An aspartate stands out on one of the target's helices, with a second aspartate beside it and an arginine in the loop just before. Around this charged cluster lie small, polar and aliphatic residues, which make up the rest of the site. The target is a transcriptional regulator from Pseudomonas, possibly just one domain of it, and the binder is a helical minibinder of 94 residues. All structures and binding effects described here come from computation, not from experiment.

Target sequence: MQTTLKSAAELGELIRRARKAQNIRQDDAAGSIGVSENFLGKVERGSESVQWGKLFQVLDGLGLRLIVDLPDEVEKLPGEPEA

Starting binder: MSLLEILKKKVEKMIKSESEKDARHALTLLKLKLRRIAREYKNGEITDEEFEEFIAYIKEILKKFEKDKKLSKVLKRFKKSLKKLIKKAEKELQ

Here is the predicted structure of the unmutated complex.
Amino acid sequence: MQTTLKSAAELGELIRRARKAQNIRQDDAAGSIGVSENFLGKVERGSESVQWGKLFQVLDGLGLRLIVDLPDEVEKLPGEPEA
Amino acid sequence: MSLLEILKKKVEKMIKSESEKDARHALTLLKLKLRRIAREYKNGEITDEEFEEFIAYIKEILKKFEKDKKLSKVLKRFKKSLKKLIKKAEKELQ
């Protein structure tokens, strides 16, 4: 299922729902992902001031995929290397 | 290193201390990885053999937790959900 995100608050709520739907405590999720419980709490509450590297660890650990819908100009990315 | 080998290393490190907290983290990691690998299998991103190996490993770890007095107590909260996920994953292979 995909949804459009407009804010950190919407992403944080989806992260919280993804964790709760799996019946996982916040502390256990944080520990399994390798971030602090305080950090995961900030993410779930929609804090706009979080470290991106750790945010992506949370997303990956909970199985959430971010998909970027590119404008037409960007979809024609030149110079992709061929091996 | 394969995804399974990475998972095995993480789980082994987590359960080495025999702490209740680390055991909970290991079971949580297994639950999350099973959901992820089941999705990847459904999408054709991994083979039948790779998926079977993940399931077998998770079942092996559950047996280890069931036989250990400390770990079996930790497993109580996770057992129902993990067994449900394993059963669902095995149906995907049929």

That aspartate is target D28, and the binder's second helix lies across it. Binder R24 forms salt bridges with target D27 and D28, while binder H25, T28 and L32 cover a surface made of target I24, D28, G31, S32 and L62. Binder K31 and R35 hydrogen-bond to target Q22. Further along, binder R36 pairs with target D60, binder R39 reaches the backbone of target G63, and binder E45, in a loop, pairs with target R65. From helix 4, binder R77 also meets target D28.

Every edit is to the binder, and each round is compared with the parent sequence, the best design up to that point.

## Round 1: positions 36, 43 and 77

R36→Q + N43→K + R77→K leaves computed binding about level, and the parent sequence stays. The glutamine gives up the salt bridge to target D60, the lysine at 77 loses steady contact, and the lysine at 43 sits near the like charge of target R65. The lost bridges may be dispensable here, or the lost repulsion between binder R77 and target R25 may partly compensate.

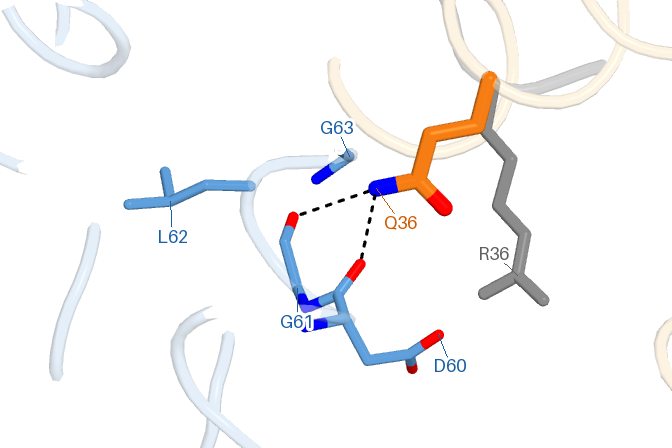
R36→Q beside target D60, G61, L62 and G63, with the old side chain in gray, the new one in orange and target residues in blue. These views use one predicted model apiece and draw its polar contacts as dashes; a bond that most other predictions lack is treated as absent in the text.

## Round 2: positions 24, 31 and 32

With R24→M + K31→Y + L32→M, the modelled interaction gets much weaker. The binder can no longer be placed with confidence, so the new contacts are unknown. The edits remove the charge facing target D27 and D28 and the amine bonded to the backbone of target Q22, and they alter the side chain against target I24 and L62. Any of these could contribute.

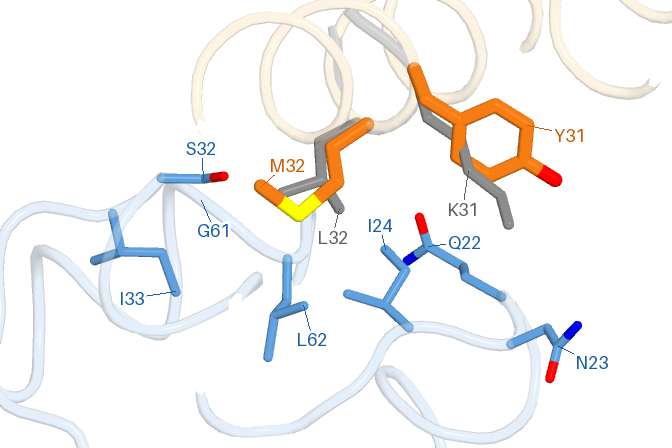
L32→M and K31→Y near target Q22, N23, I24 and L62.

## Round 3: position 24

R24→L alone is predicted to impair binding severely, and again no reliable pose emerges. Leucine offers no charge or hydrogen bonds to target D27 and D28. The arginine appears to anchor helix 2 on these carboxylates, a benefit that outweighs its proximity to target R25.

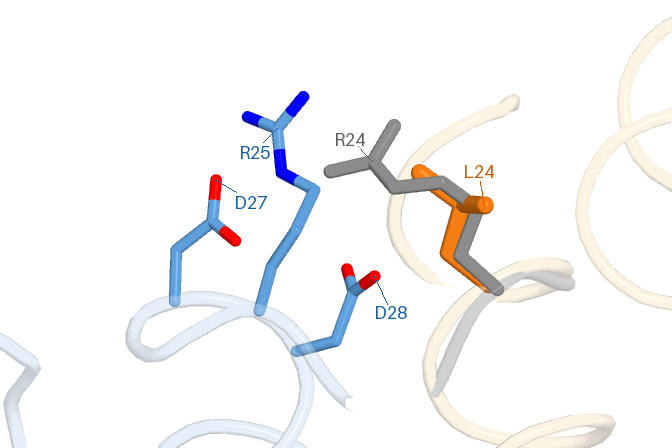
R24→L beside target R25, D27 and D28.

## Round 4: position 36

R36→K gives a better predicted binder, which becomes the parent sequence. Both side chains form a salt bridge from helix 2 to target D60. The more compact lysine may fit this spot more comfortably, but the contacts themselves do not explain the gain.

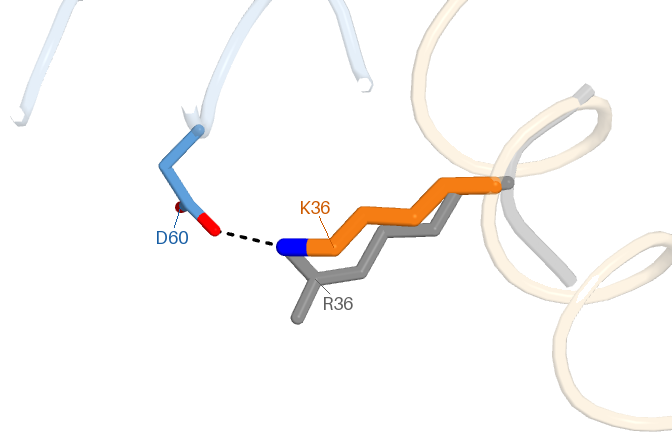
R36→K with target D60.

## Round 5: positions 14 and 36

Computed binding goes down sharply with M14→Q + K36→Y. Tyrosine finds no steady partner in place of the bridge to target D60, and binder E45 loses its bridge to target R65. On helix 1, glutamine only grazes target G31, where methionine grazed G31 and S32. Losing the D60 bridge was tolerated in round 1, so the bulky ring, the wider disruption or the polar residue at 14 may matter too.

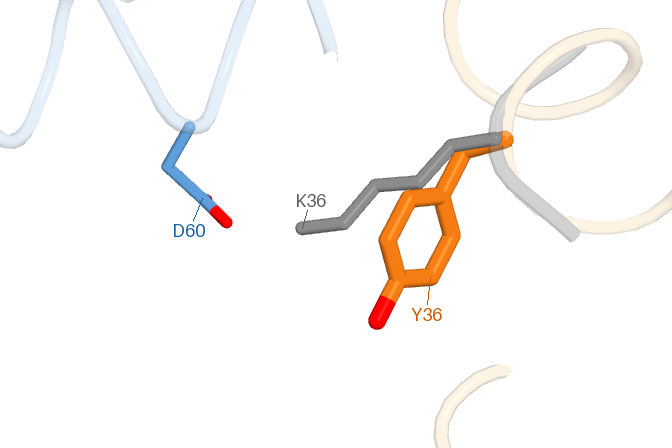
K36→Y with target D60.

## Round 6: positions 29 and 78

L29→W + F78→Y makes a far poorer predicted binder. Both positions had only glancing contact before. Now tryptophan rests against target S32, and tyrosine, on helix 4, hydrogen-bonds to target D28. These additions do not account for the loss; perhaps the larger side chains disturb the packing of the binder's own helices.

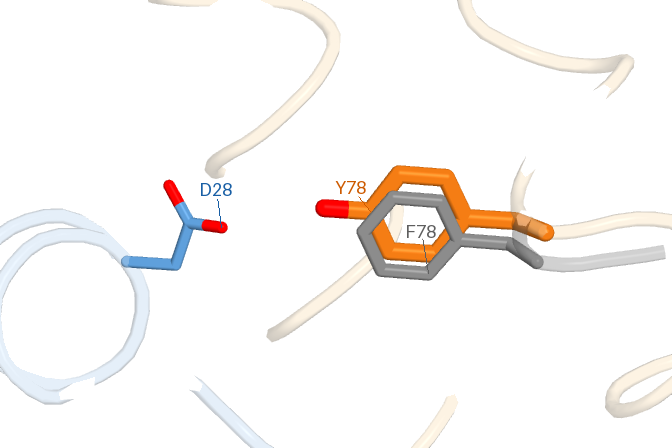
F78→Y with target D28.

## Round 7: positions 24 and 78

The modelled interaction gets much weaker with R24→K + F78→L. Lysine keeps a salt bridge to target D28 but no longer packs against it, and leucine loses the phenylalanine's light touch on the same residue. Arginine's broad guanidinium group may supply something a simple positive charge cannot, although the edit at 78 could share the blame.

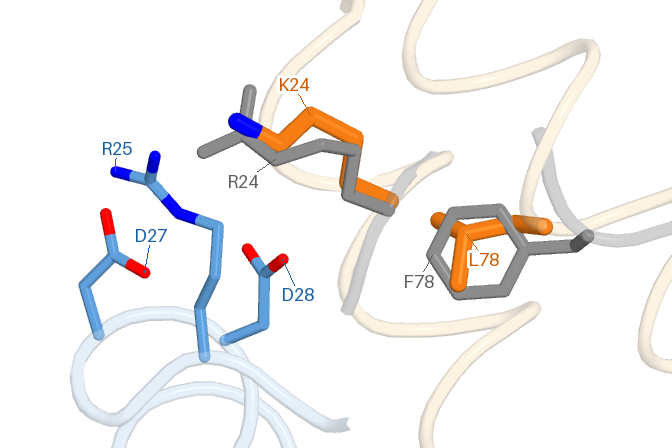
R24→K and F78→L near target R25, D27 and D28.

## Round 8: position 33

K33→V has no appreciable effect on computed binding and is not kept. Although the position is on helix 2, neither side chain makes steady contact with the target, which probably explains why charge and shape matter little.

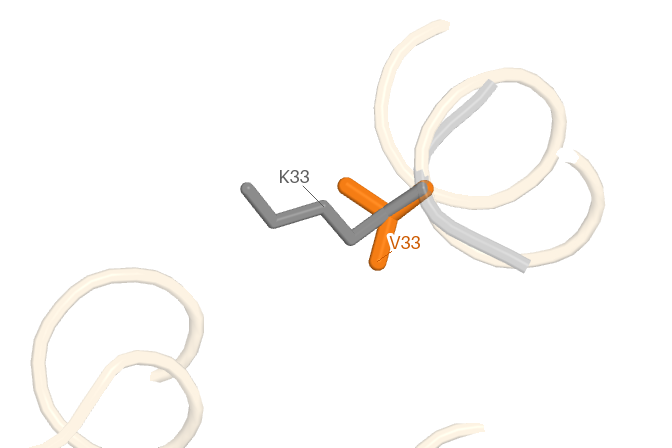
K33→V, with no target residue close enough to be drawn.

## Round 9: positions 14, 25 and 32

M14→F + H25→Y + L32→M is predicted to improve binding, and all three edits pass into the parent sequence. Phenylalanine settles against target S32, which methionine only brushed. Tyrosine keeps the histidine's packing on target D28 and G31 and adds a backbone hydrogen bond with S32. Methionine at 32 holds target I24 but lets go of L62. Elsewhere, binder R77 regains a bridge to target D28, while binder R24 stops packing on that aspartate.

Glycine and serine leave a shallow surface that aromatic rings can cover well. That is a plausible source of the gain, though no edit is tested alone.

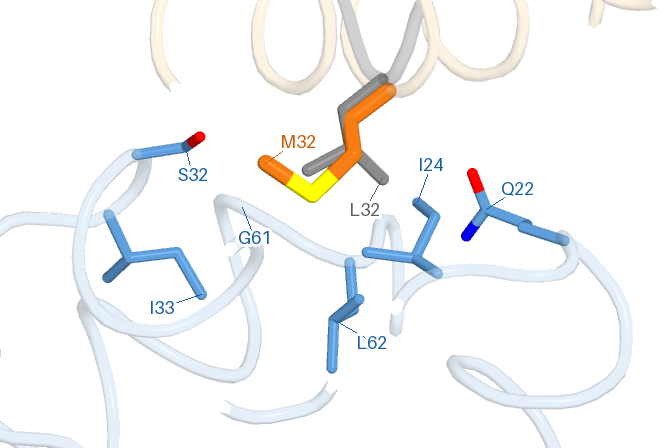
L32→M near target I24, S32, I33 and L62.

## Round 10: positions 25 and 29

With Y25→A + L29→H, computed binding goes down steeply. Alanine loses all the tyrosine's steady contacts, while histidine packs against target S32 and hydrogen-bonds to it. The neighbours shift: binder R24 regains packing on target D28 but loses its bridge to D27, binder T28 leaves target S32, and binder M32 picks up target A29 and I33. The new contacts seem a poor exchange for the ring at 25, though replacing L29 may carry its own cost.

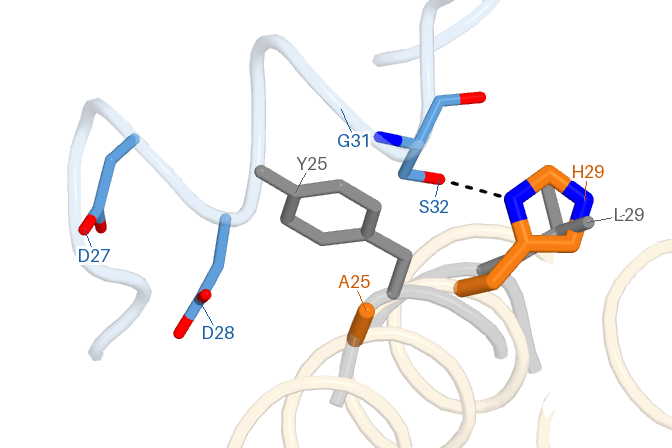
Y25→A and L29→H near target D27, D28, G31 and S32.

## Round 11: positions 35 and 81

The modelled interaction gets stronger with R35→N + S81→D, and both edits are carried forward. In the parent sequence, the arginine only packs against target Q22; asparagine packs there and also hydrogen-bonds to it. On helix 4, aspartate hydrogen-bonds to target N23, where serine had no steady partner. Binder R24 also packs on target D28 again. Short polar side chains appear well matched to the target's neighbouring amides, but the credit cannot be divided between the edits.

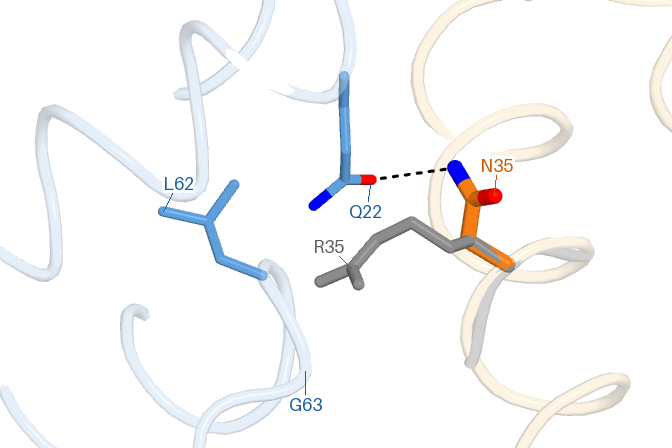
R35→N near target Q22, L62 and G63.

## Round 12: position 24

R24→L, now in the updated parent sequence, yields a much poorer predicted binder. As in round 3, the salt bridges to target D27 and D28 give way to a model with no trustworthy pose. The contacts added since then apparently cannot stand in for this arginine.

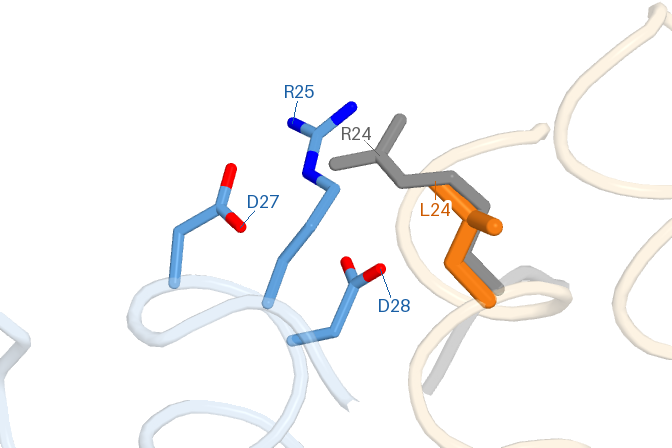
R24→L near target R25, D27 and D28, with the variant laid onto the earlier design's pose.

## Round 13: positions 32, 77 and 81

M32→L + R77→D + D81→E is predicted to impair binding heavily. Leucine recovers the contact with target L62, but glutamate fails to keep the hydrogen bond to target N23, and binder F14 comes away from target S32. Aspartate at 77 removes the like charge near target R25 without gaining a partner. Since leucine served in earlier parent sequences, the helix 4 edits are the likelier cause: one lengthens a hydrogen-bonding side chain, and the other puts an acid in the vicinity of target D28.

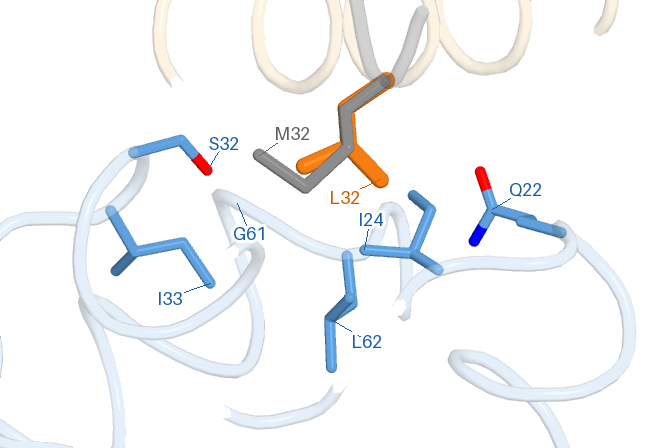
M32→L near target I24, S32, I33 and L62.

## Round 14: positions 31 and 78

Computed binding goes down with K31→Y + F78→L. In the parent sequence, the lysine hydrogen-bonds to the backbone of target Q22 and N23 and lies against I24; tyrosine merely packs on Q22. Leucine loses the faint contact with target D28, binder D81 loses its bond to target N23, and binder R77 moves away from target R25. A flexible amine probably suits these backbone carbonyls better than a rigid ring, though the edit at 78 may also unsettle helix 4.

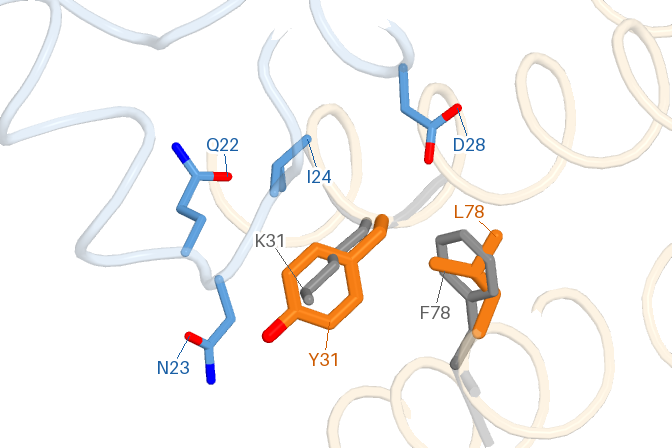
K31→Y and F78→L near target Q22, N23, I24 and D28.

## Round 15: positions 24 and 31

R24→N + K31→Y makes the modelled interaction far weaker. Asparagine, short and neutral, only skims target D28 and forms no salt bridge. Tyrosine packs against target Q22 and I24 without the lysine's backbone bonds, and binder D81 again parts from target N23. The drop is larger than in round 14, consistent with a heavy cost for losing the arginine.

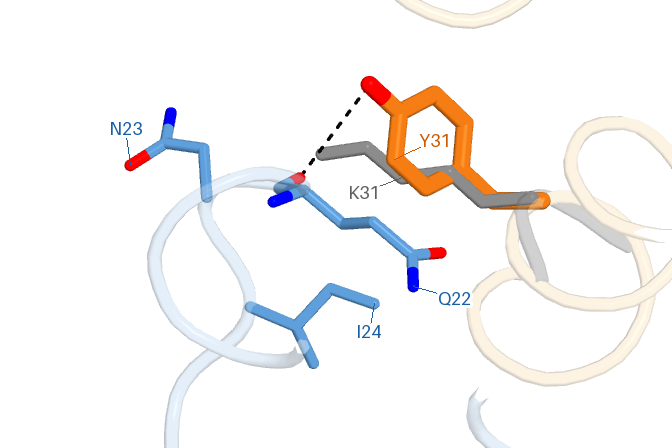
K31→Y beside target Q22, N23 and I24.

## Round 16: positions 24, 32 and 77

R24→M + M32→K + R77→M gives a far poorer predicted binder, with no dependable placement on the target. Both arginines near the target's aspartates are gone, and a charged residue replaces the methionine that lay against hydrophobic target I24. Given the single edits at 24, that loss may be enough, so little can be concluded about the other two positions.

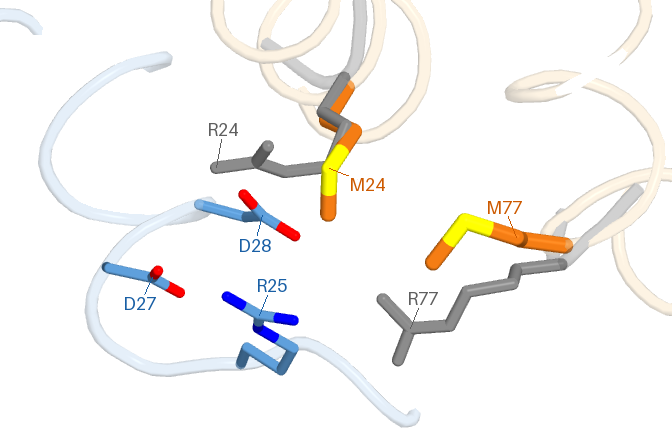
R24→M and R77→M near target R25, D27 and D28, with the variant laid onto the earlier design's pose.

## Round 17: positions 14 and 77

F14→E + R77→V is predicted to impair binding, and the parent sequence stays. Glutamate loses the ring's packing on target S32, and valine makes no steady contact. Any relief from removing the positive charge near target R25 is outweighed, perhaps because a carboxylate is poor cover for the small, neutral residues facing position 14.

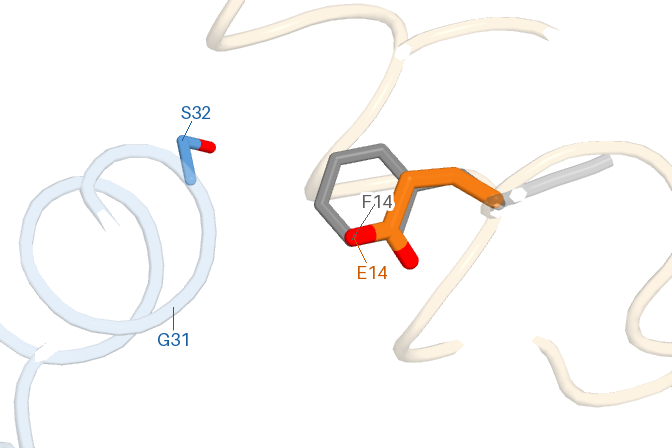
F14→E near target G31 and S32.

## What the target wants

The best design comes from round 11 and is a far better predicted binder than the start, with a confidently modelled interface. It carries M14→F + H25→Y + L32→M + R35→N + R36→K + S81→D.

Final binder: MSLLEILKKKVEKFIKSESEKDARYALTLLKMKLNKIAREYKNGEITDEEFEEFIAYIKEILKKFEKDKKLSKVLKRFKKDLKKLIKKAEKELQ

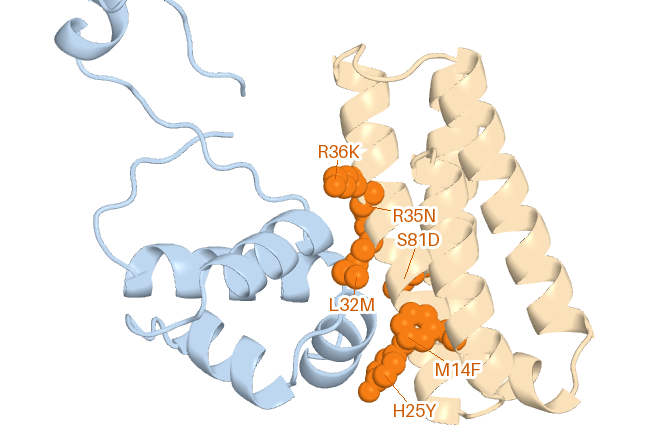
The final complex, with the target in pale blue, the binder in pale orange and the side chains that differ from the start as orange spheres.

Above all, the predictions favor arginine at binder position 24, facing target D27 and D28. Every variant without it fares much worse, including the one with lysine. Next to it, they favor aromatic rings at binder 14 and 25 over the target's G31–S32 surface, with binder T28 and a hydrophobic residue at 32 against target I24. At target Q22 and N23, the preferred set is lysine at binder 31 for the backbone, asparagine at 35 and aspartate at 81, although this preference and the one for rings rest on combined edits.

At the far end, the models prefer lysine to arginine at binder 36, opposite target D60. Binder R39 and E45 meet target G63 and R65 but are never varied, while binder 33 tolerates valine.

The predictions argue against tyrosine at binder 31 or 36, alanine at 25, acids at 14 or 77, a longer acid at 81, and replacing L29 or F78, all with the caution that these edits come in company. Extra contacts alone are no guide to predicted binding: the favored designs add them while keeping the arginine on the target's aspartates.